Engineer: The target is a DUF4019 domain-containing protein from Vibrio: MLRILTLLLSCWAASVAASSNRVEQVADAWLTIVDSGEYAVSWRKSDEFFQSQISEEEWLAAVEKARNPLGEKVSRELVDKQVHADLPSAPSGDYLFITYRTDFETKLATKETLILRDNRGHWGVVGYFVE

The starting binder is a nanobody, numbered sequentially along its chain: QVKLEESGGGLVQAGGSLRLSCAASERFLPLGYRAWFRQAPGAEREFVAVISWVTGSTYYADSVKGRFTISRDNAKVTVYLQMNNLKREDTAVYFCAVILFGVVSPSEEDYDYWGQGTQVTVSS

A model of the two together, with the target as the first chain:
């Protein structure tokens, strides 16, 4: 009985640990740059497709508008991941949508969506939304 | 620059239907959100519906729920608004709007790019 439950918990924990991979490390690093207010750096560290969609100046204006009213990040929890292959009218390849539930100083339970692209083995950010 | 073109507006009798379309330029590939807003004469622009381009998740203003459907064609860079059971109070200029990055909300100030609008007139 107890050994069977331990094996199930171990398999379940290993599956959760396997979801912590290189792409999540890229996502966490990029969000840390944004959380620190280094918005120009976040643009420079993004995927080339992202940079082609929005200039650094446009990005600074957009991300300042999104993040400045929220204050400091208090906590962030990954709540969903979805893989999409070959998005319409976008560069070919795999895309990862990561959804977070994030508490900020001024707003609780905020939804963040981060989109990353696999560009020939190099994951990079191509979208960021706060709801 | 993102260019948005609305089409499908016109004159329709109450109880009728229209389908609005919003196309982006051929080189624009927004991974963000698309919305419809409308502005009746003498009123402020109001939110109608929004769709996530990738996930297809939707949200509607209460005044249009059950009558309007927002949808997308992922093969084309096009979003639609199917408007059924139209009422006189639906008479307005309808605007397509896009959020590329940043805040997603029903507030018009959070949208980055706007179309020129298409007139919808519902007659009794």
């Amino acid at each position: 009985m107890l050994r069977i439950l331990t094996l199930l918990l171990s398999c379940w924990a290993a599956s959760v640990a396997a979801s912590s991979n290189r792409v999540e490390q890229v996502a966490d690093a990029w969000l840390t740059i944004v959380d620190s207010g280094e918005y120009a750096v976040s643009w420079r560290k993004s995927d080339e497709f992202f940079q082609s969609q929005i200039s650094e100046e446009e990005w600074l204006a957009a991300v300042e508008k999104a993040r400045n009213p929220l204050g400091e990040k208090v906590s962030r929890e990954l709540v969903d991941k979805q893989v999409h292959a070959d998005l319409p009218s976008a560069p070919s390849g795999d895309y990862l949508f990561i959804t977070y539930r994030t508490d900020f100083e001024t707003k609780l339970a905020t939804k963040e969506t981060l989109i990353l692209r696999d560009n020939r083995g190099h994951w990079g950010v191509v979208g960021y939304f706060v709801e | 620059q993102v260019k948005l073109e609305e089409s499908g507006g016109g004159l329709v009798q109450a109880g009728g239907s229209l389908r609005l379309s919003c196309a982006a330029s051929e080189r624009f590939l927004p991974l963000g959100y698309r919305a419809w807003f409308r502005q009746a004469p003498g009123a402020e622009r109001e939110f109608v519906a929004v769709i996530s381009w990738v996930t297809g998740s939707t949200y509607y203003a209460d005044s249009v729920k059950g009558r309007f459907t927002i949808s997308r064609d992922n093969a084309k860079v096009t979003v639609y608004l199917q408007m059924n059971n139209l009422k006189r109070e639906d008479t307005a200029v309808y605007f397509c709007a896009v959020i590329l990055f940043g805040v997603v909300s029903p507030s018009e100030e959070d949208y980055d790019y706007w179309g020129q609008g298409t007139q919808v007139t519902v007659s009794s």

Analyst: All structures, and every judgment of how a change affects binding, are computed rather than measured.

Engineer: If I introduce Leu100 to Tyr, Phe101 to Thr and Val103 to Leu in the binder's CDR3, does binding go down?

Analyst: Yes, it is predicted to drop. In the parent, Phe101 nestles against the target's Phe50, Ile54, Trp59 and Gly127. A small, polar threonine probably covers that hydrophobic patch poorly, but the mutant has no reliable pose and the substitutions cannot be separated.

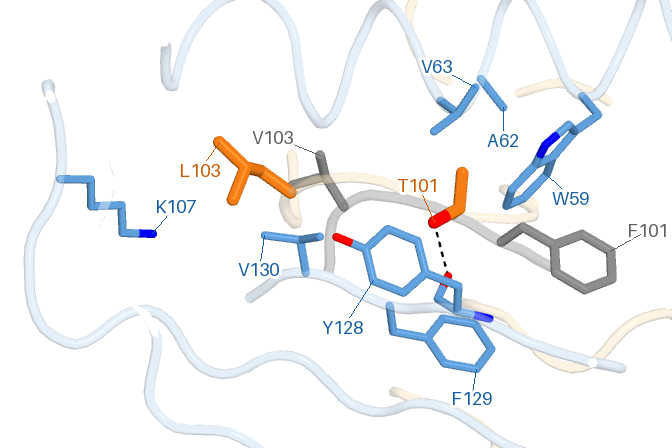
Phe101 to Thr and Val103 to Leu, with old side chains gray, new ones orange, and target residues including Trp59 and Tyr128 blue. Throughout, dashed lines are the polar contacts of just the one model drawn; the text counts only contacts that most of the models share.

Engineer: Verdict on Leu29 to His and Leu31 to Met in CDR1, with Leu100 to Tyr?

Analyst: Detrimental, by prediction. The parent's Leu31 rests on the target's Phe49, Leu87, Ile115 and Val126, while the other two leucines only graze the surface. Flexible methionine may fit less snugly, though the mutant's placement is too uncertain to tell.

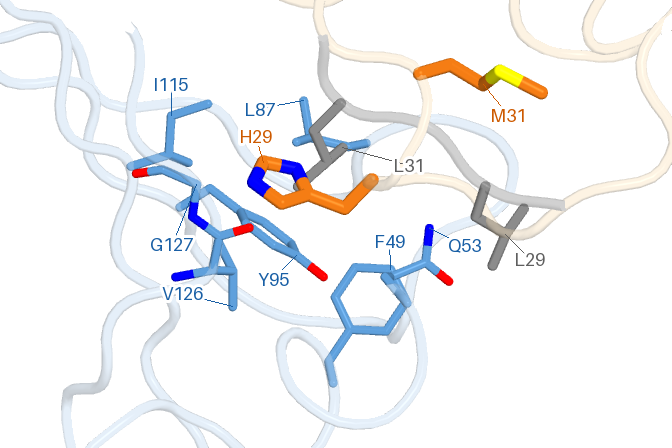
Leu31 to Met and Leu29 to His, overlaid on the parent's pose near target Phe49, Gln53 and Leu87.

Engineer: Do Gly32 to Val in CDR1, Phe101 to Leu and Gly102 to Tyr impair binding?

Analyst: Yes, modelled binding is impaired. The parent's Gly102 forms main-chain hydrogen bonds with Tyr128 and Val130 on a target strand. A bulky ring there, or a smaller side chain at 101, could unsettle that pairing, but no dependable pose emerges.

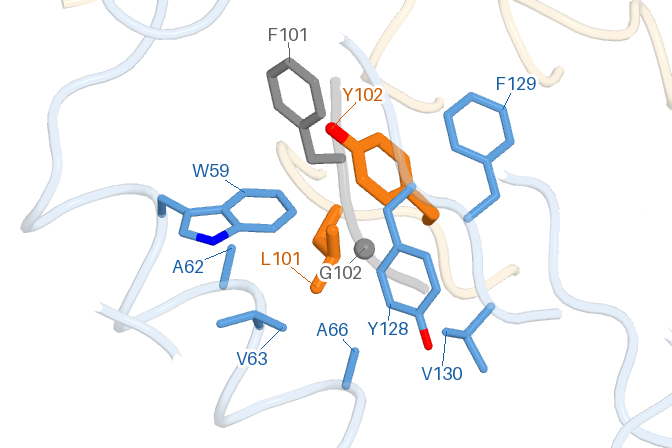
Phe101 to Leu and Gly102 to Tyr, with target Trp59, Tyr128 and Val130.

Engineer: Tell me what Ile99 to Pro, Leu100 to Ile, Glu109 to Leu and Tyr113 to Asn, all in CDR3, do to affinity.

Analyst: They lower predicted affinity. In the parent, Ile99 lies against target Phe129, and Glu109's backbone hydrogen-bonds to target Lys65. Proline might distort the loop, although the new contacts are unresolved.

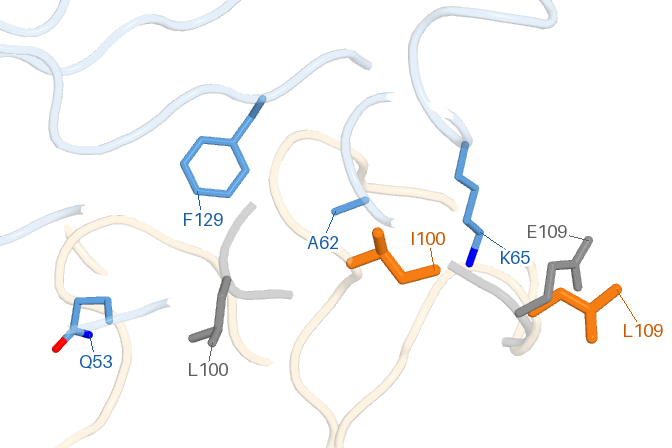
Leu100 to Ile and Glu109 to Leu, overlaid on the parent's pose near target Gln53, Lys65 and Phe129.

Engineer: Do Gly32 to Met, Leu100 to Phe, Gly102 to Asp and Val103 to Ile leave binding better or worse than the parent's?

Analyst: Worse, as computed, with no trustworthy placement. Aspartate puts a charge where Gly102 meets the target strand in largely nonpolar surroundings. Burying it could be costly, but any of the four may contribute.

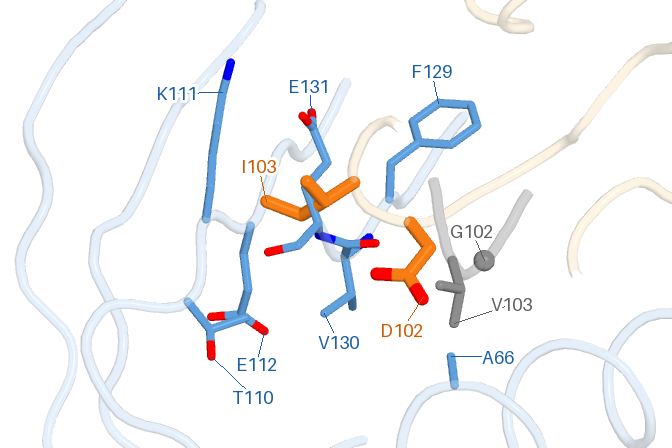
Gly102 to Asp and Val103 to Ile, overlaid on the parent's pose near target Ala66, Val130 and Glu131.

Engineer: After Val54 to Ile in CDR2, plus Gly102 to Leu, Val103 to Thr and Val104 to Arg, how well does it bind?

Analyst: Probably less well, the prediction says. The parent's Val104 contacts target Phe129 and Glu131 and pairs with the backbone of Val130. A long, charged arginine may disturb this, though the mutant cannot be placed with confidence.

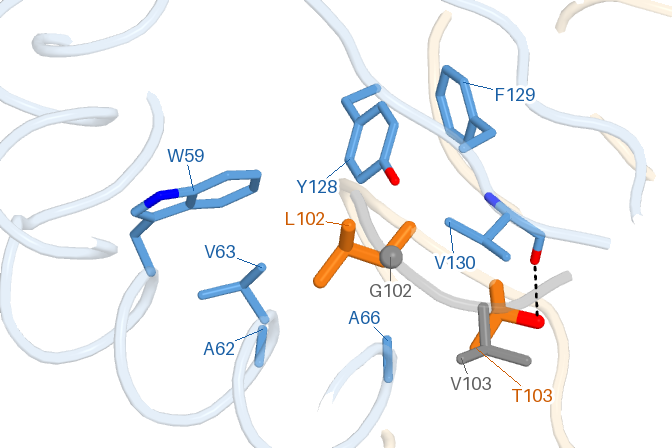
Gly102 to Leu and Val103 to Thr, with target Trp59, Ala66 and Val130.

Engineer: If I introduce Gly32 to Arg, Tyr33 to Leu, Glu109 to Arg and Asp110 to Tyr, does binding go down?

Analyst: Yes, it is expected to fall. The parent's Tyr33 hydrogen-bonds to target Glu131, and its Asp110 forms a salt bridge with target Lys65. The new pose is uncertain, but leucine lacks the hydroxyl and tyrosine the charge those interactions need.

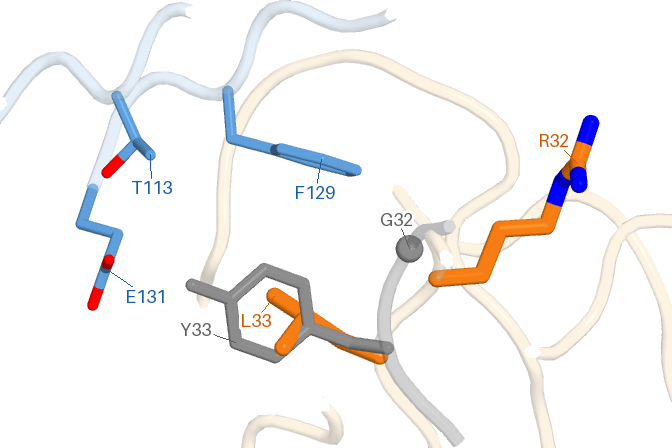
Tyr33 to Leu and Gly32 to Arg, with target Thr113, Phe129 and Glu131.

Engineer: Verdict on Leu29 to His and Leu31 to Met, this time with Tyr33 to Ala?

Analyst: Predicted to be detrimental, with no clear binding mode. Alanine removes the ring that meets target Phe129 and the hydroxyl that reaches Glu131. The other two substitutions appear in an earlier losing mutant, so alanine cannot take sole blame.

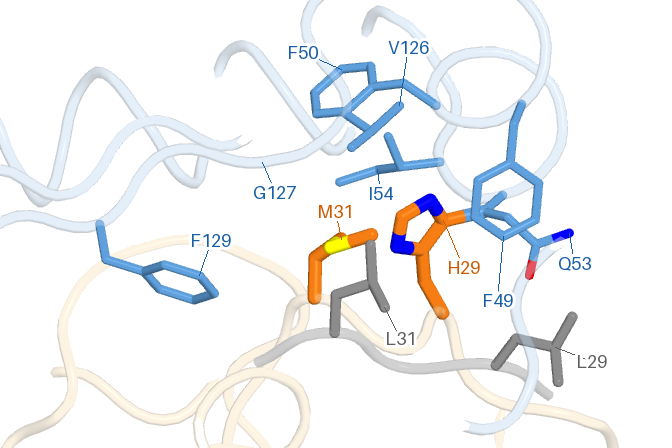
Leu31 to Met and Leu29 to His, with target Phe49, Gln53 and Val126.

Engineer: Do Leu31 to Phe, Thr55 to Ser in CDR2 and Val103 to Thr impair binding?

Analyst: No, predicted binding improves greatly, and this mutant becomes the parent. Phe31 keeps leucine's contacts with target Leu87, Ile115 and Val126, gives up Phe49, and adds Tyr95, Phe97 and Phe129. The larger ring plausibly fills this aromatic patch better. Ser55 hydrogen-bonds to target Glu131, where threonine had no lasting contact. Thr103 stays against target Ala66 and adds a hydrogen bond to Val130's backbone.

The pose also shifts: binder Phe28 gains a backbone bond with target Ser89, while binder Val104 loses its bond with Val130. No single substitution can claim the gain.

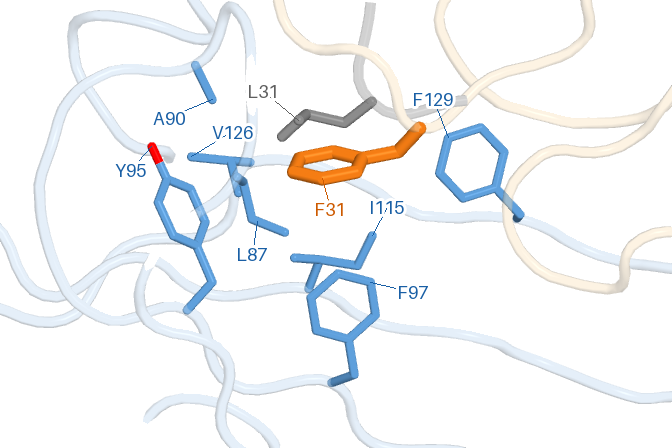
Leu31 to Phe, with target Leu87, Tyr95, Phe97, Ile115 and Phe129.

Engineer: Tell me what Trp53 to Gly in CDR2, Gly102 to Leu and Val104 to Pro do to affinity.

Analyst: They lower computed affinity, so the parent stays. Leu102 keeps the backbone pairing and adds packing against target Trp59, Ala62, Val63, Ala66 and Tyr128. However, Gly53 gives up tryptophan's contact with target Phe97, and binder Ser52 loses its hydrogen bond to Glu131. Such losses may outweigh the new packing. Position 104 has no stable contact either way.

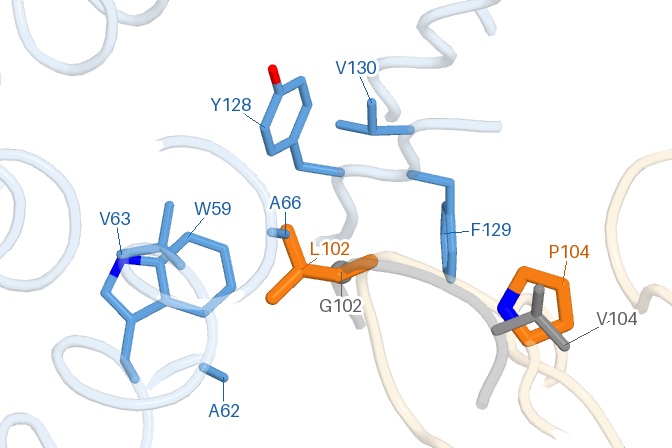
Gly102 to Leu and Val104 to Pro, with target Trp59, Val63 and Tyr128.

Engineer: Do Phe28 to Tyr, Leu29 to Val and Pro30 to Phe in CDR1, with Phe101 to Tyr, leave binding better or worse?

Analyst: Worse, in the model. Val29 loses leucine's hold on target Phe49, Gln53 and Val126, and Tyr28 lacks the hydrogen bonds to Ser89. Phe30 picks up target Phe49 and Tyr101 keeps phenylalanine's partners, so a loosened CDR1 seems the likelier cause.

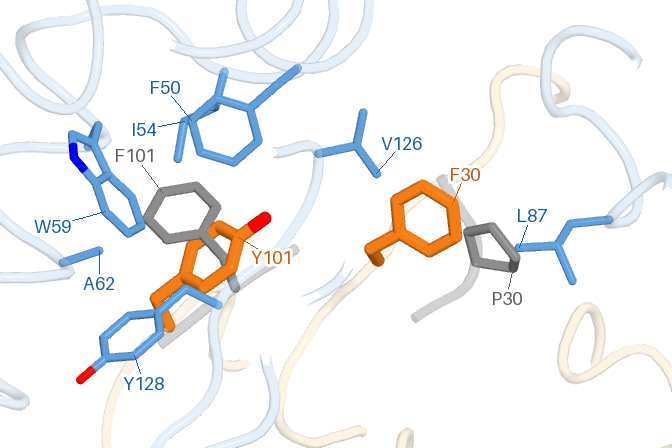
Phe101 to Tyr and Pro30 to Phe, with target Phe50, Ile54 and Trp59.

Engineer: After Leu29 to Pro, Gly32 to Arg and Thr103 to Ala, how well does it bind?

Analyst: Far less well, by prediction, and without a credible pose. Proline could pull CDR1 away from target Phe49 and Gln53, arginine may crowd Phe129, and alanine lacks the hydroxyl that Thr103 offers to the target's Val130 backbone.

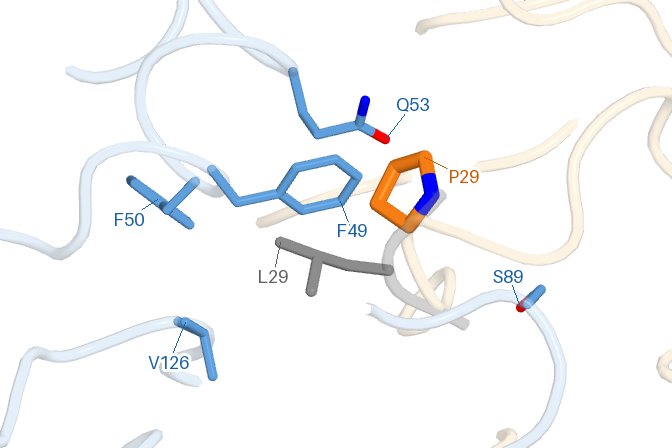
Leu29 to Pro, overlaid on the parent's pose near target Phe49, Gln53 and Val126.

Engineer: If I introduce Trp53 to Gly, Gly102 to Leu and Val104 to Pro again, adding Pro106 to Thr in CDR3, does binding go down?

Analyst: No, predicted binding goes up, and all four carry forward. Leu102 again fills the space between the target's Trp59 helix and Tyr128, and Gly53 again forfeits the Phe97 contact. Only Pro106 to Thr distinguishes this from the earlier mutant, so it tips the balance in this background. Neither residue at 106 engages the target steadily, so direct contacts don't explain it. Removing proline may let the loop settle better.

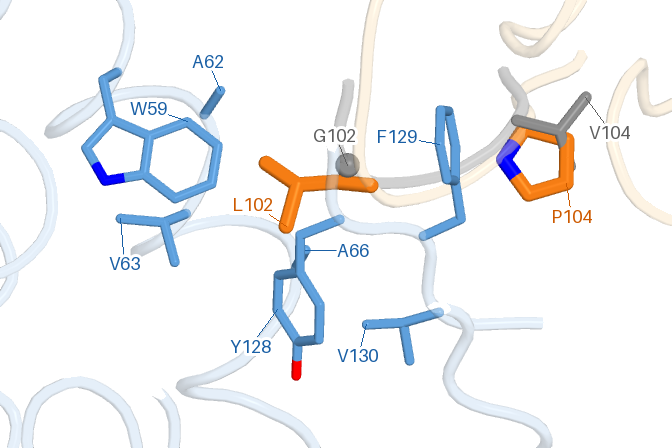
Gly102 to Leu and Val104 to Pro, with target Trp59, Ala62, Ala66 and Val130.

Engineer: Verdict on Pro30 to Ser in CDR1, with Ile99 to Lys and Ser107 to Asp in CDR3?

Analyst: Beneficial, as modelled, making this the parent. Positions 30 and 99 have no persistent contact before or after. Asp107 now brushes target Lys65, perhaps adding some charge attraction. Elsewhere, binder Phe28 settles onto target Phe49 and Gln53, while binder Leu29 leaves Phe49, and binder Phe31 and Phe101 leave Phe129. These mixed changes give no clear explanation.

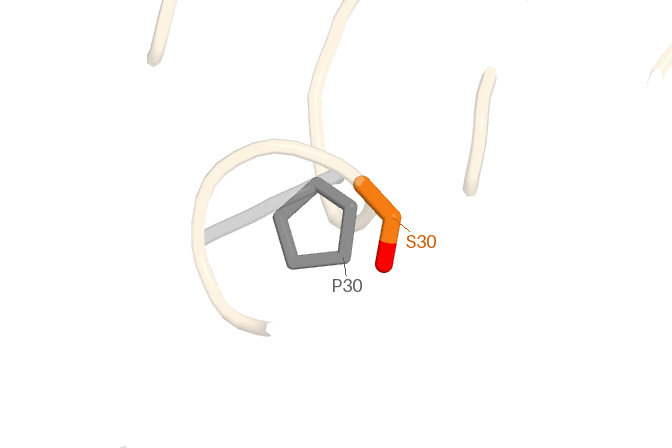
Pro30 to Ser, with no target residue near enough to draw.

Engineer: Do Phe28 to Ser, Phe31 to Tyr, Phe101 to Ile and Asp110 to Asn impair binding?

Analyst: Yes, predicted binding is severely impaired, and no convincing pose remains. The mutant removes the rings that meet target Phe49 and Trp59, brings a hydroxyl to the hydrophobic patch around Ile115, and neutralizes Lys65's salt-bridge partner. Each is a plausible cost.

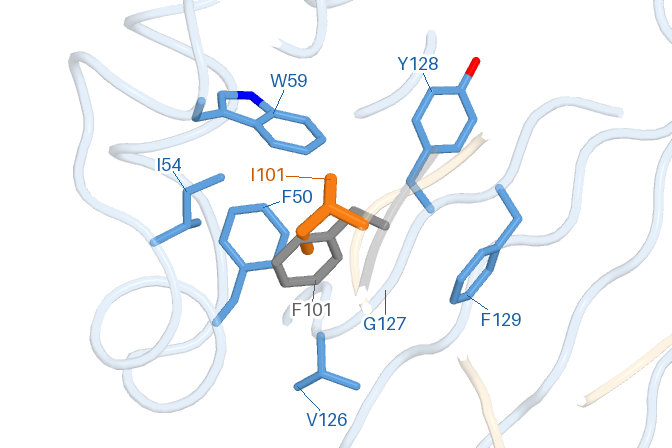
Phe101 to Ile, overlaid on the parent's pose near target Phe50, Ile54 and Trp59.

Engineer: Tell me what Ser52 to Thr and Val54 to Gly in CDR2, with Leu100 to Phe, do to affinity.

Analyst: They sharply lower expected affinity. In the parent, Ser52 hydrogen-bonds to target Glu131, Val54 covers target Thr113 and Phe129, and Leu100 leans on target Gln53. Glycine removes a packing side chain and the larger residues may crowd their sites, but the mutant's pose is undetermined.

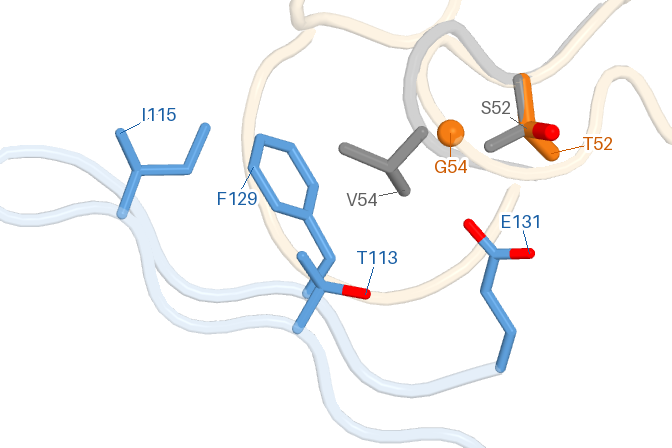
Val54 to Gly and Ser52 to Thr, overlaid on the parent's pose near target Thr113, Phe129 and Glu131.

Engineer: Which design is best overall?

Analyst: The current parent, which has a confidently modelled interface and is predicted to bind far better than the start. It carries Pro30 to Ser, Leu31 to Phe, Trp53 to Gly, Thr55 to Ser, Ile99 to Lys, Gly102 to Leu, Val103 to Thr, Val104 to Pro, Pro106 to Thr and Ser107 to Asp.

Its sequence is: QVKLEESGGGLVQAGGSLRLSCAASERFLSFGYRAWFRQAPGAEREFVAVISGVSGSTYYADSVKGRFTISRDNAKVTVYLQMNNLKREDTAVYFCAVKLFLTPSTDEEDYDYWGQGTQVTVSS

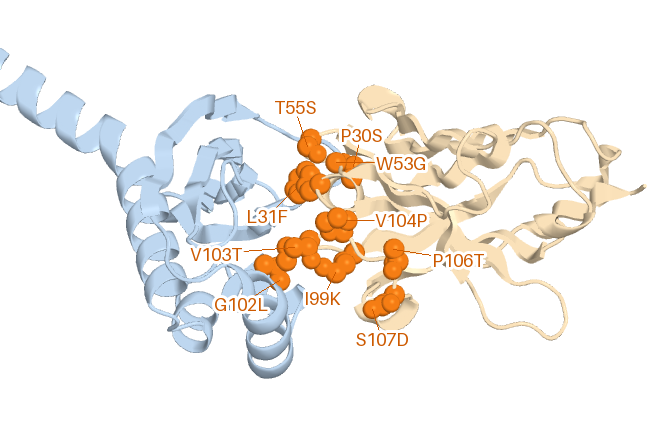
The whole final complex, with the target pale blue, the binder pale orange, and side chains that differ from the start as orange spheres.

Engineer: What does this target want from a binder?

Analyst: The predictions favor phenylalanines on its hydrophobic patches: binder Phe31 against Leu87, Tyr95, Phe97 and Ile115, binder Phe101 against Phe50, Ile54 and Trp59, and binder Phe28 against Phe49. They also favor backbone pairing from position 102 to target Tyr128 and Val130. Leucine there adds helix packing, although it comes out ahead only in designs that also carry Thr106. Compact binder side chains complete the packing, with Val54 on target Thr113 and Phe129, and Thr103 on target Val130.

For the target's charges, they favor hydroxyls from binder Tyr33, Ser52 and Ser55 around Glu131, and binder Asp110 opposite Lys65. They disfavor mutants that replace Phe101, enlarge Gly32, strip the ring from Tyr33 or the side chain from Val54, or remove Asp110's charge. Because those substitutions come in groups, each warning is an inference.